Scientist: The target is arsenate reductase (glutaredoxin) from Bacteroidota: MMIQILHNNRCSKSRCALQYLENEHIAHQVIPYLENPLNKEELRELINKLGITPEALVRKNEAVYKEHYQDKTFSDEEWISILTENPILIERPIVIKGNKAVIGRPLETVVELLKA

The starting nanobody, numbered sequentially along its chain, is: QVQLQESGGGLVQPGGSLRLSCAASGLTSSIKSMGWFRQAPGKEREFVAMIFVENGATDYADSVKGRFTISRDNGKNTVYLQMDSLKPEDTAVYYCAATLYYILLYRNPGGYASWGQGTQVTVSS

In silico complex, binder last:
């Protein structure tokens, strides 16, 4: 089974999760989602694997969130569109194993996913 | 900037075997994965098998697991699909696909920009 990680190399938590995969010799793919953004179908599937709402995936400390989306209410489909158009808003890292995924914060969530 | 050419299709009886080849040219050093999709008449293109260049990992559609084997020739940028125990439902045009980036939904054909022209496989008594 191929493990996938949505990775941002400028993020320490993302680097930590990637290093864990490498140190454990776990075969994986690195998805550079900022350079090669997810489309809506991919994002819906990711959110389904995570088992969360689209809003829960949003990084609320980003300038684009504060300038355009803070203190507003959106539907799940509207959030999916917003995340598709603004990939920096997607929380990272995300590690995917088959039909399940976790946000790798803290790293223990990744360890638990890979042992299940 | 990657060109793909399939070969090896043909007519075979149920239970028979075929080996498909896909030769890559162009920016082959940038290929991250190569694999196979198939399309039967009136159906959508569906995933068959994938090999990931960096680590040699493979994945297969459930319908072909245990019967088909994907492999890669490192020296020639060629991917093979060994198809054993062929069934009439395996009848389709088989397409080679490649990507220069890893895609989340690598089983979905919509994320691929590099395709071969296809090779017909027909399994009939």
């Amino acid at each position: 089974m191929m493990i996938q990680i949505l990775h941002n190399n400028r993020c320490s938590k993302s680097r930590c999760a990637l290093q864990y995969l490498e140190n454990e010799h776990i075969a994986h793919q690195v998805i550079p989602y900022l350079e090669n953004p997810l489309n809506k179908e991919e994002l819906r599937e990711l959110i389904n694997k995570l088992g969360i709402t689209p809003e829960a995936l949003v990084r609320k400390n980003e300038a684009v969130y504060k300038e355009h989306y803070q203190d507003k209410t959106f539907s799940d489909e509207e959030w999916i569109s917003i995340l598709t158009e603004n990939p920096i808003l997607i929380e990272r890292p995300i590690v995917i194993k088959g039909n399940k995924a976790v946000i790798g914060r803290p790293l223990e969530t990744v360890v638990e996913l890979l042992k299940a | 900037q990657v060109q793909l050419q399939e070969s090896g299709g043909g007519l075979v009886q149920p239970g028979g075997s075929l080996r498909l080849s896909c030769a890559a040219s162009g920016l082959t050093s940038s290929i991250k994965s190569m694999g196979w999709f198939r399309q039967a008449p009136g159906k959508e293109r569906e995933f068959v098998a994938m090999i990931f260049v960096e680590n040699g990992a493979t994945d297969y559609a459930d319908s072909v697991k245990g019967r088909f084997t994907i492999s890669r020739d490192n020296g020639k940028n060629t991917v093979y699909l060994q198809m054993d125990s062929l069934k009439p439902e395996d009848t389709a045009v088989y397409y080679c696909a490649a990507t220069l980036y890893y895609i989340l939904l690598y089983r979905n054909p919509g994320g691929y920009a590099s395709w071969g022209q296809g090779t017909q496989v027909t399994v009939s008594s």

Colleague: The structures are all modeled, so every effect on binding is a prediction rather than a measurement.

Scientist: What does L105Y do in the nanobody's CDR3?

Colleague: Predicted affinity decreases relative to the starting design, which is our template. Leu105 lies against Glu41, Glu42 and Glu45 on a target helix, where the carbon stretches of the glutamates can offer a nonpolar surface. With tyrosine, no reliable binding arrangement emerges. The ring may be too bulky, though there are no new contacts to check that against.

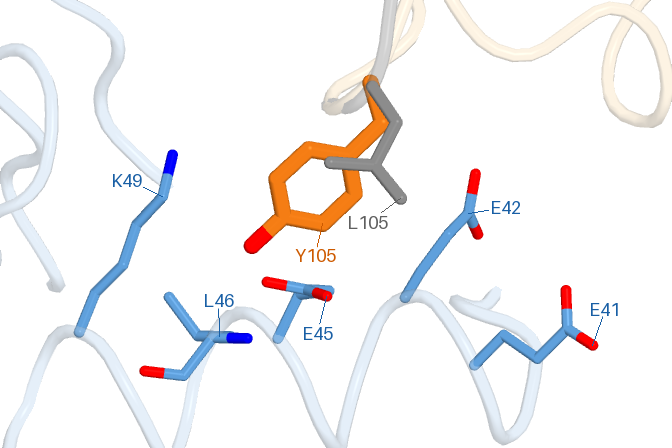
L105Y near target Glu41, Glu42 and Glu45, with the old side chain gray, the new one orange and target residues blue. Only one of the repeated predictions is pictured each time, with dashes for its possible hydrogen bonds; some don't hold up in repeat predictions, and the text doesn't count them.

Scientist: And L104E, next door?

Colleague: That mutant scores far below the template. Leu104 nestles among the target's Ile31, Leu38, Glu42 and Ile96, a mostly hydrophobic patch. The glutamate version cannot be placed with confidence. Burying a negative charge there, close to Glu42, would plausibly be costly.

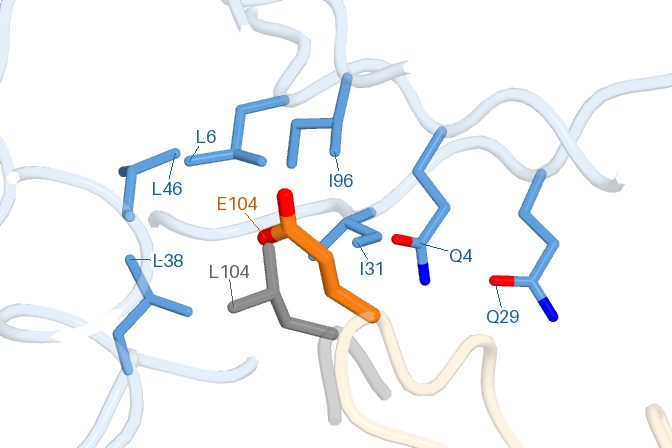
L104E laid onto the earlier design's pose, with target Ile31, Leu38 and Ile96.

Scientist: What about F52M in CDR2?

Colleague: Predicted affinity is essentially unchanged, so the template stays. Methionine touches the target's Met2 and Gln29 just as phenylalanine does, suggesting that an aromatic ring is dispensable. Binder Met50 also reaches Met2, Tyr102 meets target Pro32, and Asn55 hydrogen-bonds to the backbone of target His28, all without a net benefit.

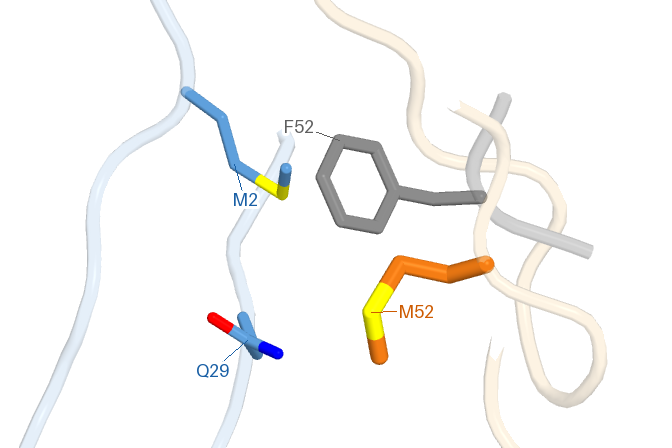
F52M beside target Met2 and Gln29.

Scientist: How does L105I fare?

Colleague: It scores below the template. Leucine's fit against the three target glutamates gives way to an uncertain placement. Isoleucine has the same size and similar hydrophobicity but branches closer to the backbone, so shape seems to matter here.

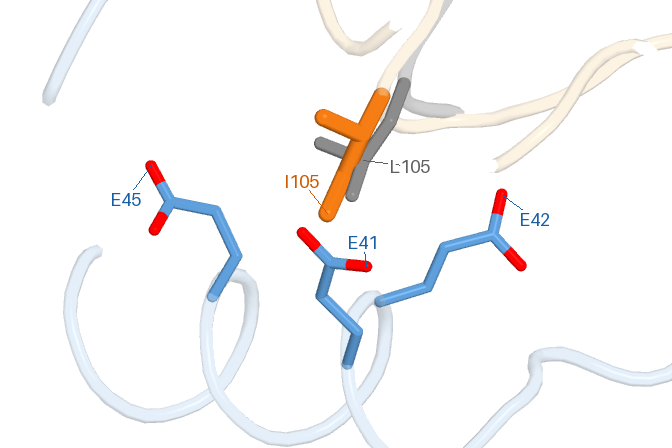
L105I with target Glu41, Glu42 and Glu45.

Scientist: Does L105K change the picture?

Colleague: Predicted affinity decreases sharply. Lysine might look like a natural partner for Glu41, Glu42 and Glu45, but the model finds no dependable complex. Exposed salt bridges often contribute little, and leucine's compact nonpolar contact may be worth more.

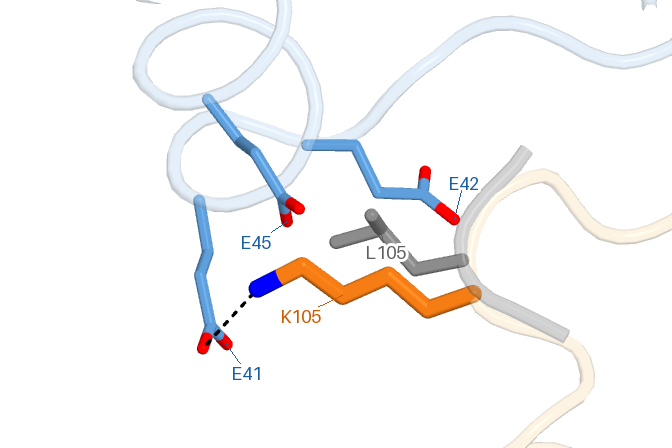
L105K alongside target Glu41, Glu42 and Glu45.

Scientist: What happens with I103V in CDR3?

Colleague: It scores about level with the template and is not kept. Both residues hydrogen-bond through their backbone to Gln4 on a target strand, an interaction that needs no particular side chain. Binder Leu104 loses touch with target Ile31, at no evident cost.

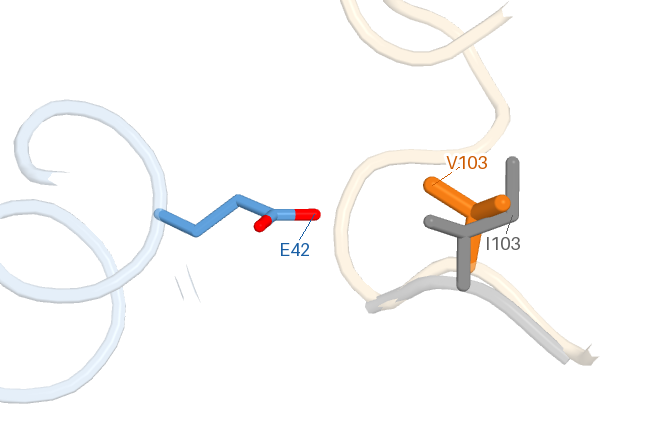
I103V near target Glu42.

Scientist: And L104K?

Colleague: There is a large decrease in predicted affinity. Where leucine sits among the target's Ile31, Leu38, Glu42 and Ile96, lysine leaves the complex unresolved. Since both charges fare badly, I infer that this patch disfavors burying charge of either sign.

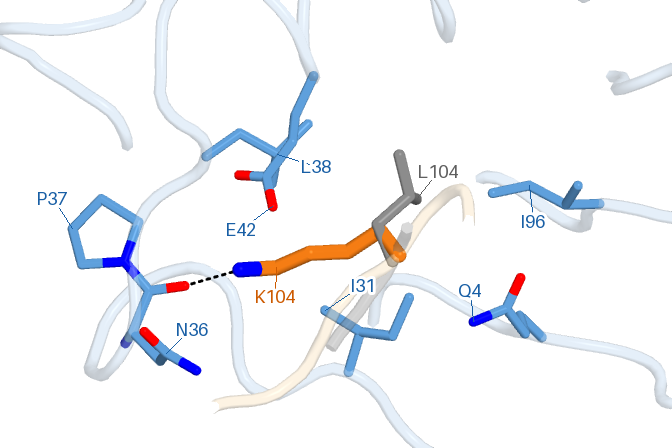
L104K with target Ile31, Leu38, Glu42 and Ile96.

Scientist: Where does L105V land?

Colleague: Far below the template, and without a trustworthy bound structure. Valine branches early, like isoleucine, and is a carbon smaller, so it may lack both the shape and the reach to cover the target glutamates as leucine does.

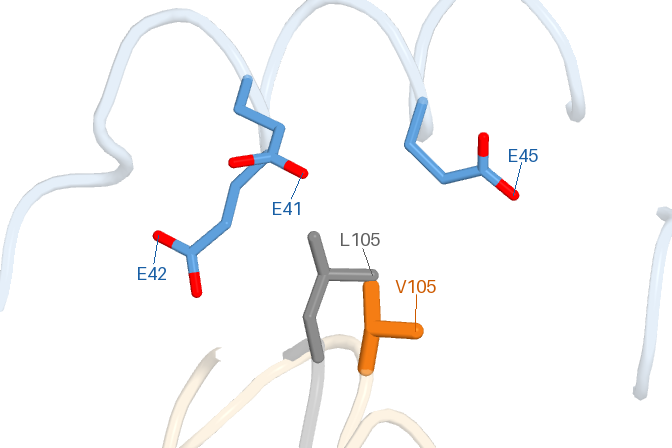
L105V beside target Glu41, Glu42 and Glu45.

Scientist: What about L105N?

Colleague: Predicted affinity decreases, and the binding geometry is again uncertain. Asparagine branches at the same point as leucine but ends in a polar amide. Taken together, these mutants suggest that the target helix favors leucine's shape and nonpolar character in combination.

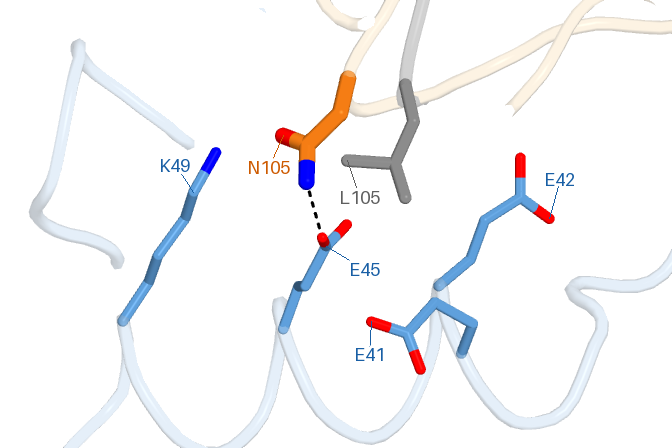
L105N near target Glu41, Glu42, Glu45 and Lys49.

Scientist: What does T99L do, at the base of CDR3?

Colleague: Predicted affinity increases, and this mutant becomes the template. Neither threonine nor leucine touches the target consistently. Binder Tyr101 gains contact with target Pro32, while Phe52 loses Met2 and Gln29, and Leu104 loses Leu38. Those changes don't explain the gain, though an indirect effect on the loop's conformation is possible.

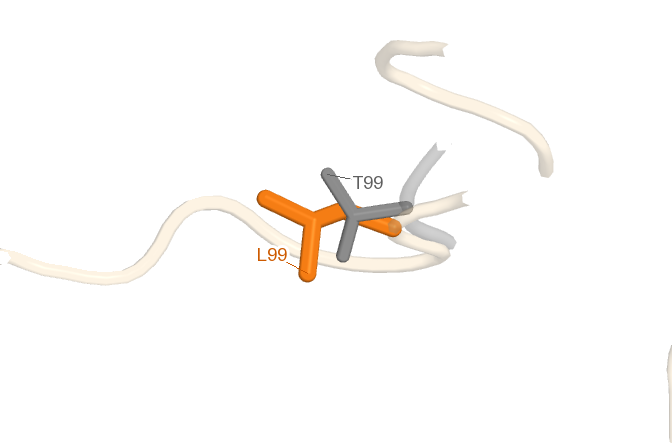
T99L, with no target residue close enough to be drawn.

Scientist: And L104Q on that template?

Colleague: It scores far below. Leu104 now rests against the target's Ile31 and Glu42, with a backbone hydrogen bond to Glu42, whereas glutamine yields no convincing placement. Glutamine is neutral, so polarity alone may be enough to spoil the fit.

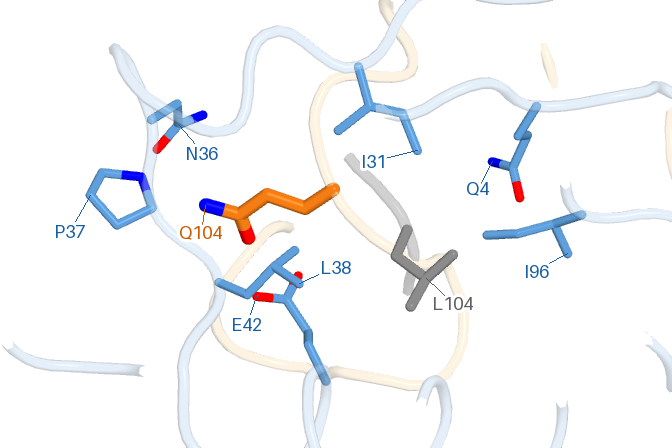
L104Q with target Ile31, Leu38, Glu42 and Ile96.

Scientist: How about I103T+L104I together?

Colleague: The pair scores above the template, and both substitutions carry forward. In the outgoing template, Ile103 only grazes the target's Gln4, Ile31 and Glu42. Thr103 makes a backbone hydrogen bond to Gln4 and also hydrogen-bonds to Glu42, a good partner for a hydroxyl. Ile104 keeps the backbone bond to Glu42 and fits against Glu42, Glu45, Leu46 and Ile96, giving up Ile31.

Elsewhere, binder Phe52 regains Met2 and Gln29, and Asn55 bonds to the His28 backbone. Tyr101 loses Pro32 and Asn36, and Leu105 loses a backbone bond to Glu42. A polar residue beside a hydrophobic anchor plausibly suits this site, but neither substitution can be credited alone.

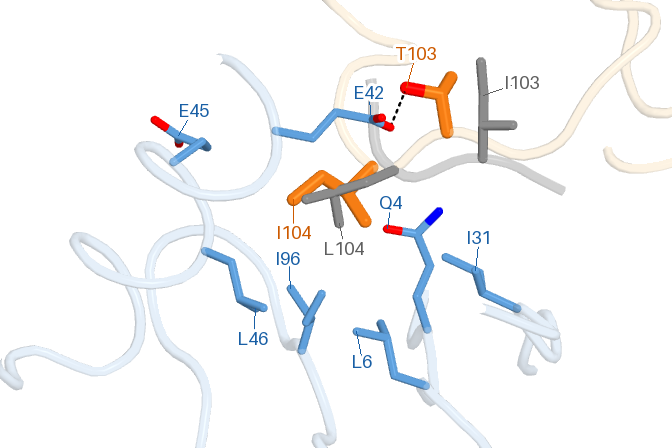
I103T+L104I with target Gln4, Glu42, Glu45, Leu46 and Ile96.

Scientist: What follows from Y106D, further along CDR3?

Colleague: A decrease in predicted affinity. Tyr106 lies against the target's Met2 and Gln4, while aspartate merely brushes Gln4 and Lys49, and the nanobody shifts. Binder Ala57 trades Met2 for Met1, Ile104 makes a backbone bond to Lys49, and Arg107 reaches target Asn99. Phe52 loses Gln29, and Asn55 loses its His28 bond. The broad ring probably helps hold the nanobody in place.

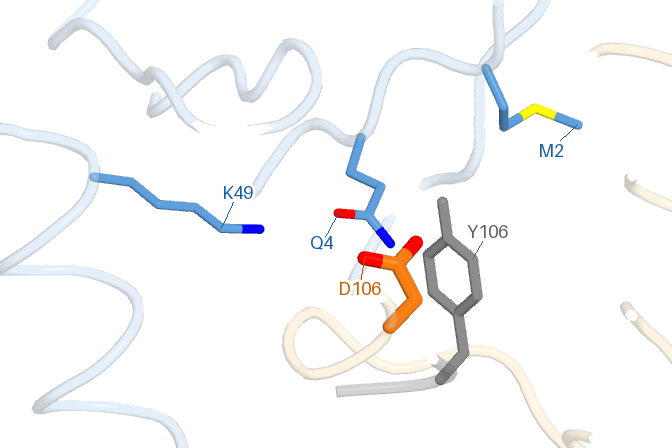
Y106D near target Met2, Gln4 and Lys49.

Scientist: And F52R+L105Y?

Colleague: That mutant falls far below the template. Phe52 against the target's Met2 and Gln29 and Leu105 against the glutamates are both replaced, and no credible arrangement remains. L105Y is unfavorable by itself on the starting design, so arginine's share of the loss is unclear.

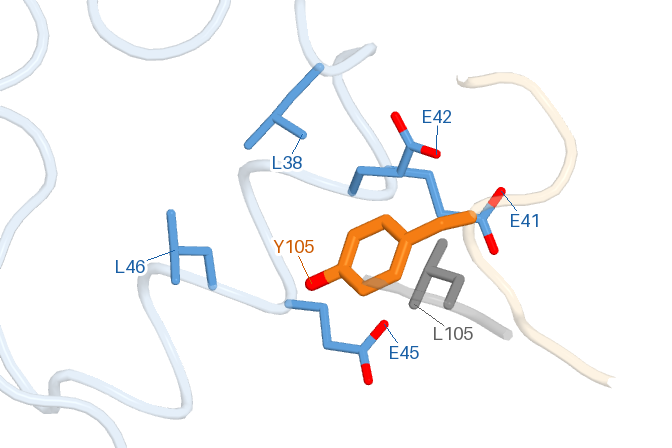
The L105Y substitution of this pair, with target Glu41, Glu42 and Glu45.

Scientist: What is the result for L105I+Y106H?

Colleague: Predicted affinity decreases steeply. Ile105 still touches all three target glutamates, but His106 loses tyrosine's contact with Met2 and hardly reaches Gln4. Binder Ile104 swaps Glu45 for Ile31, and Tyr102 loses target Asn36. The smaller ring may cover too little surface, but L105I also scores lower alone on the starting design, so both could contribute.

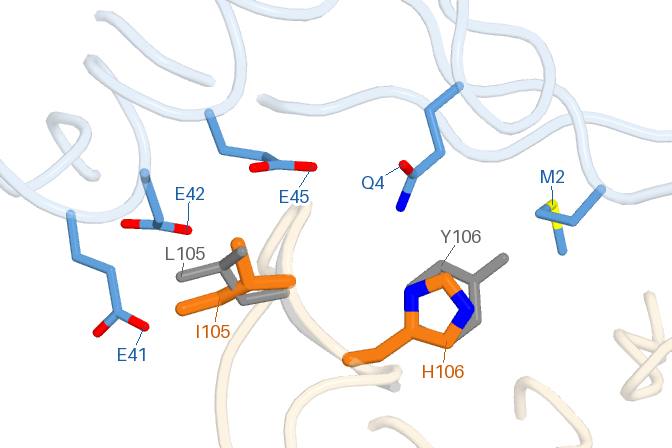
L105I+Y106H with target Met2, Gln4, Glu41, Glu42 and Glu45.

Scientist: What about D59E in CDR2?

Colleague: It scores below the template. Asp59 touches target Met2, and the longer glutamate adds contact with Met1 and a hydrogen bond to the Met2 backbone. Meanwhile binder Tyr102 loses Asn36, and Ile104 loses its backbone bond to Glu42. A tighter hold on the target's N-terminus may come at the expense of CDR3's fit.

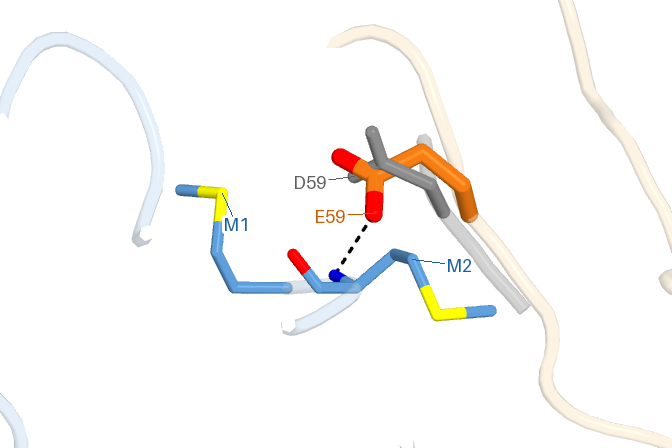
D59E beside target Met1 and Met2.

Scientist: And F52L?

Colleague: Predicted affinity increases greatly, making this the new template. Leu52 keeps phenylalanine's contacts with the target's Met2 and Gln29, and binder Met50 joins it against Met2. Tyr102 loses Gln29, Ile104 loses Glu45, and Asn108 loses its hydrogen bond to Glu41.

The contacts alone don't account for the gain, since F52M also brings Met50 to Met2 with no benefit on the starting design. Leucine's compact, branched shape may simply fit this template well.

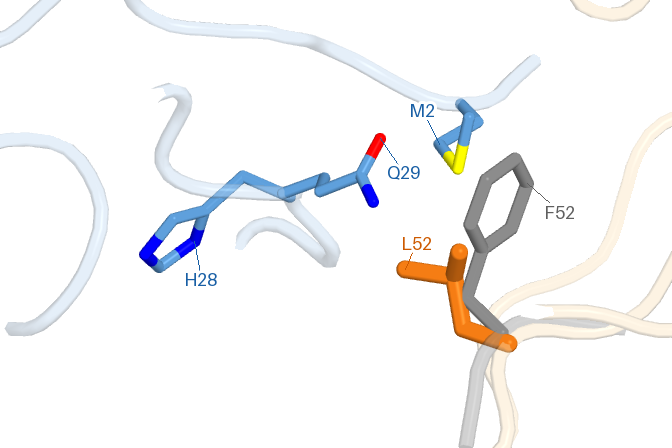
F52L with target Met2, His28 and Gln29.

Scientist: How does L52T+T103I compare?

Colleague: It scores far below the template. Thr52 keeps target Gln29 but loses Met2. Ile103 retains the backbone bond to Gln4, but only rests against Glu42 where threonine hydrogen-bonds to it. Binder Ile104 loses its packing against Glu42 and picks up Leu38, Tyr102 regains Gln29, and Leu105 makes a backbone bond to Glu42. Losing either the nonpolar cover on Met2 or the hydroxyl's bond could matter, and this mutant cannot separate them.

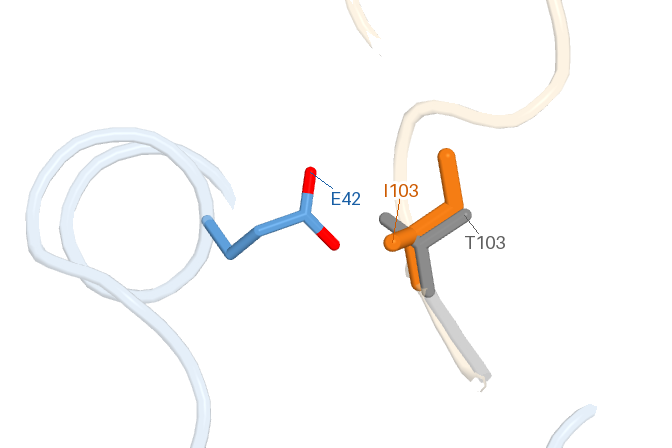
The T103I substitution of this pair, near target Glu42.

Scientist: Which design comes out best overall?

Colleague: The one carrying F52L+T99L+I103T+L104I, which scores far above the start and has a confidently predicted interface: QVQLQESGGGLVQPGGSLRLSCAASGLTSSIKSMGWFRQAPGKEREFVAMILVENGATDYADSVKGRFTISRDNGKNTVYLQMDSLKPEDTAVYYCAALLYYTILYRNPGGYASWGQGTQVTVSS

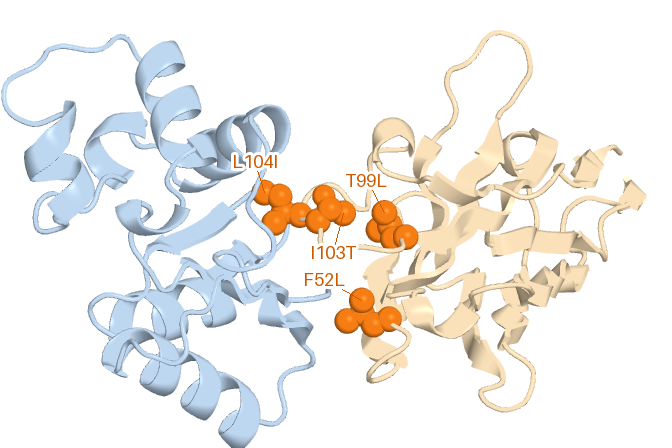
The whole final complex, with the target pale blue, the binder pale orange and the side chains that differ from the start as orange spheres.

Scientist: So what does this target want from a binder?

Colleague: The predictions favor a CDR3 that spans the target's strands and its glutamate-rich helix. Binder position 104 needs a branched hydrophobic side chain, here isoleucine against Glu42, Leu46 and Ile96. Position 105 prefers leucine over every alternative tried, despite its acidic surroundings. Thr103, favored together with Ile104, links Gln4 and Glu42 through hydrogen bonds. Tyr106 covers Met2 and Gln4, while Tyr102 lies against Ile31, Pro32 and Asn36.

In CDR2, the predictions favor leucine at 52, gathered around target Met2 with Met50 and Ala57, while Asn55 bonds to the His28 backbone. Leucine is also favored at 99, away from direct contact.

They argue against charged or polar side chains at 104 and 105, a different nonpolar shape at 105, a small charged residue at 106, and lengthening Asp59 to glutamate. Here, fit appears to count for more than opposite charges or extra contacts.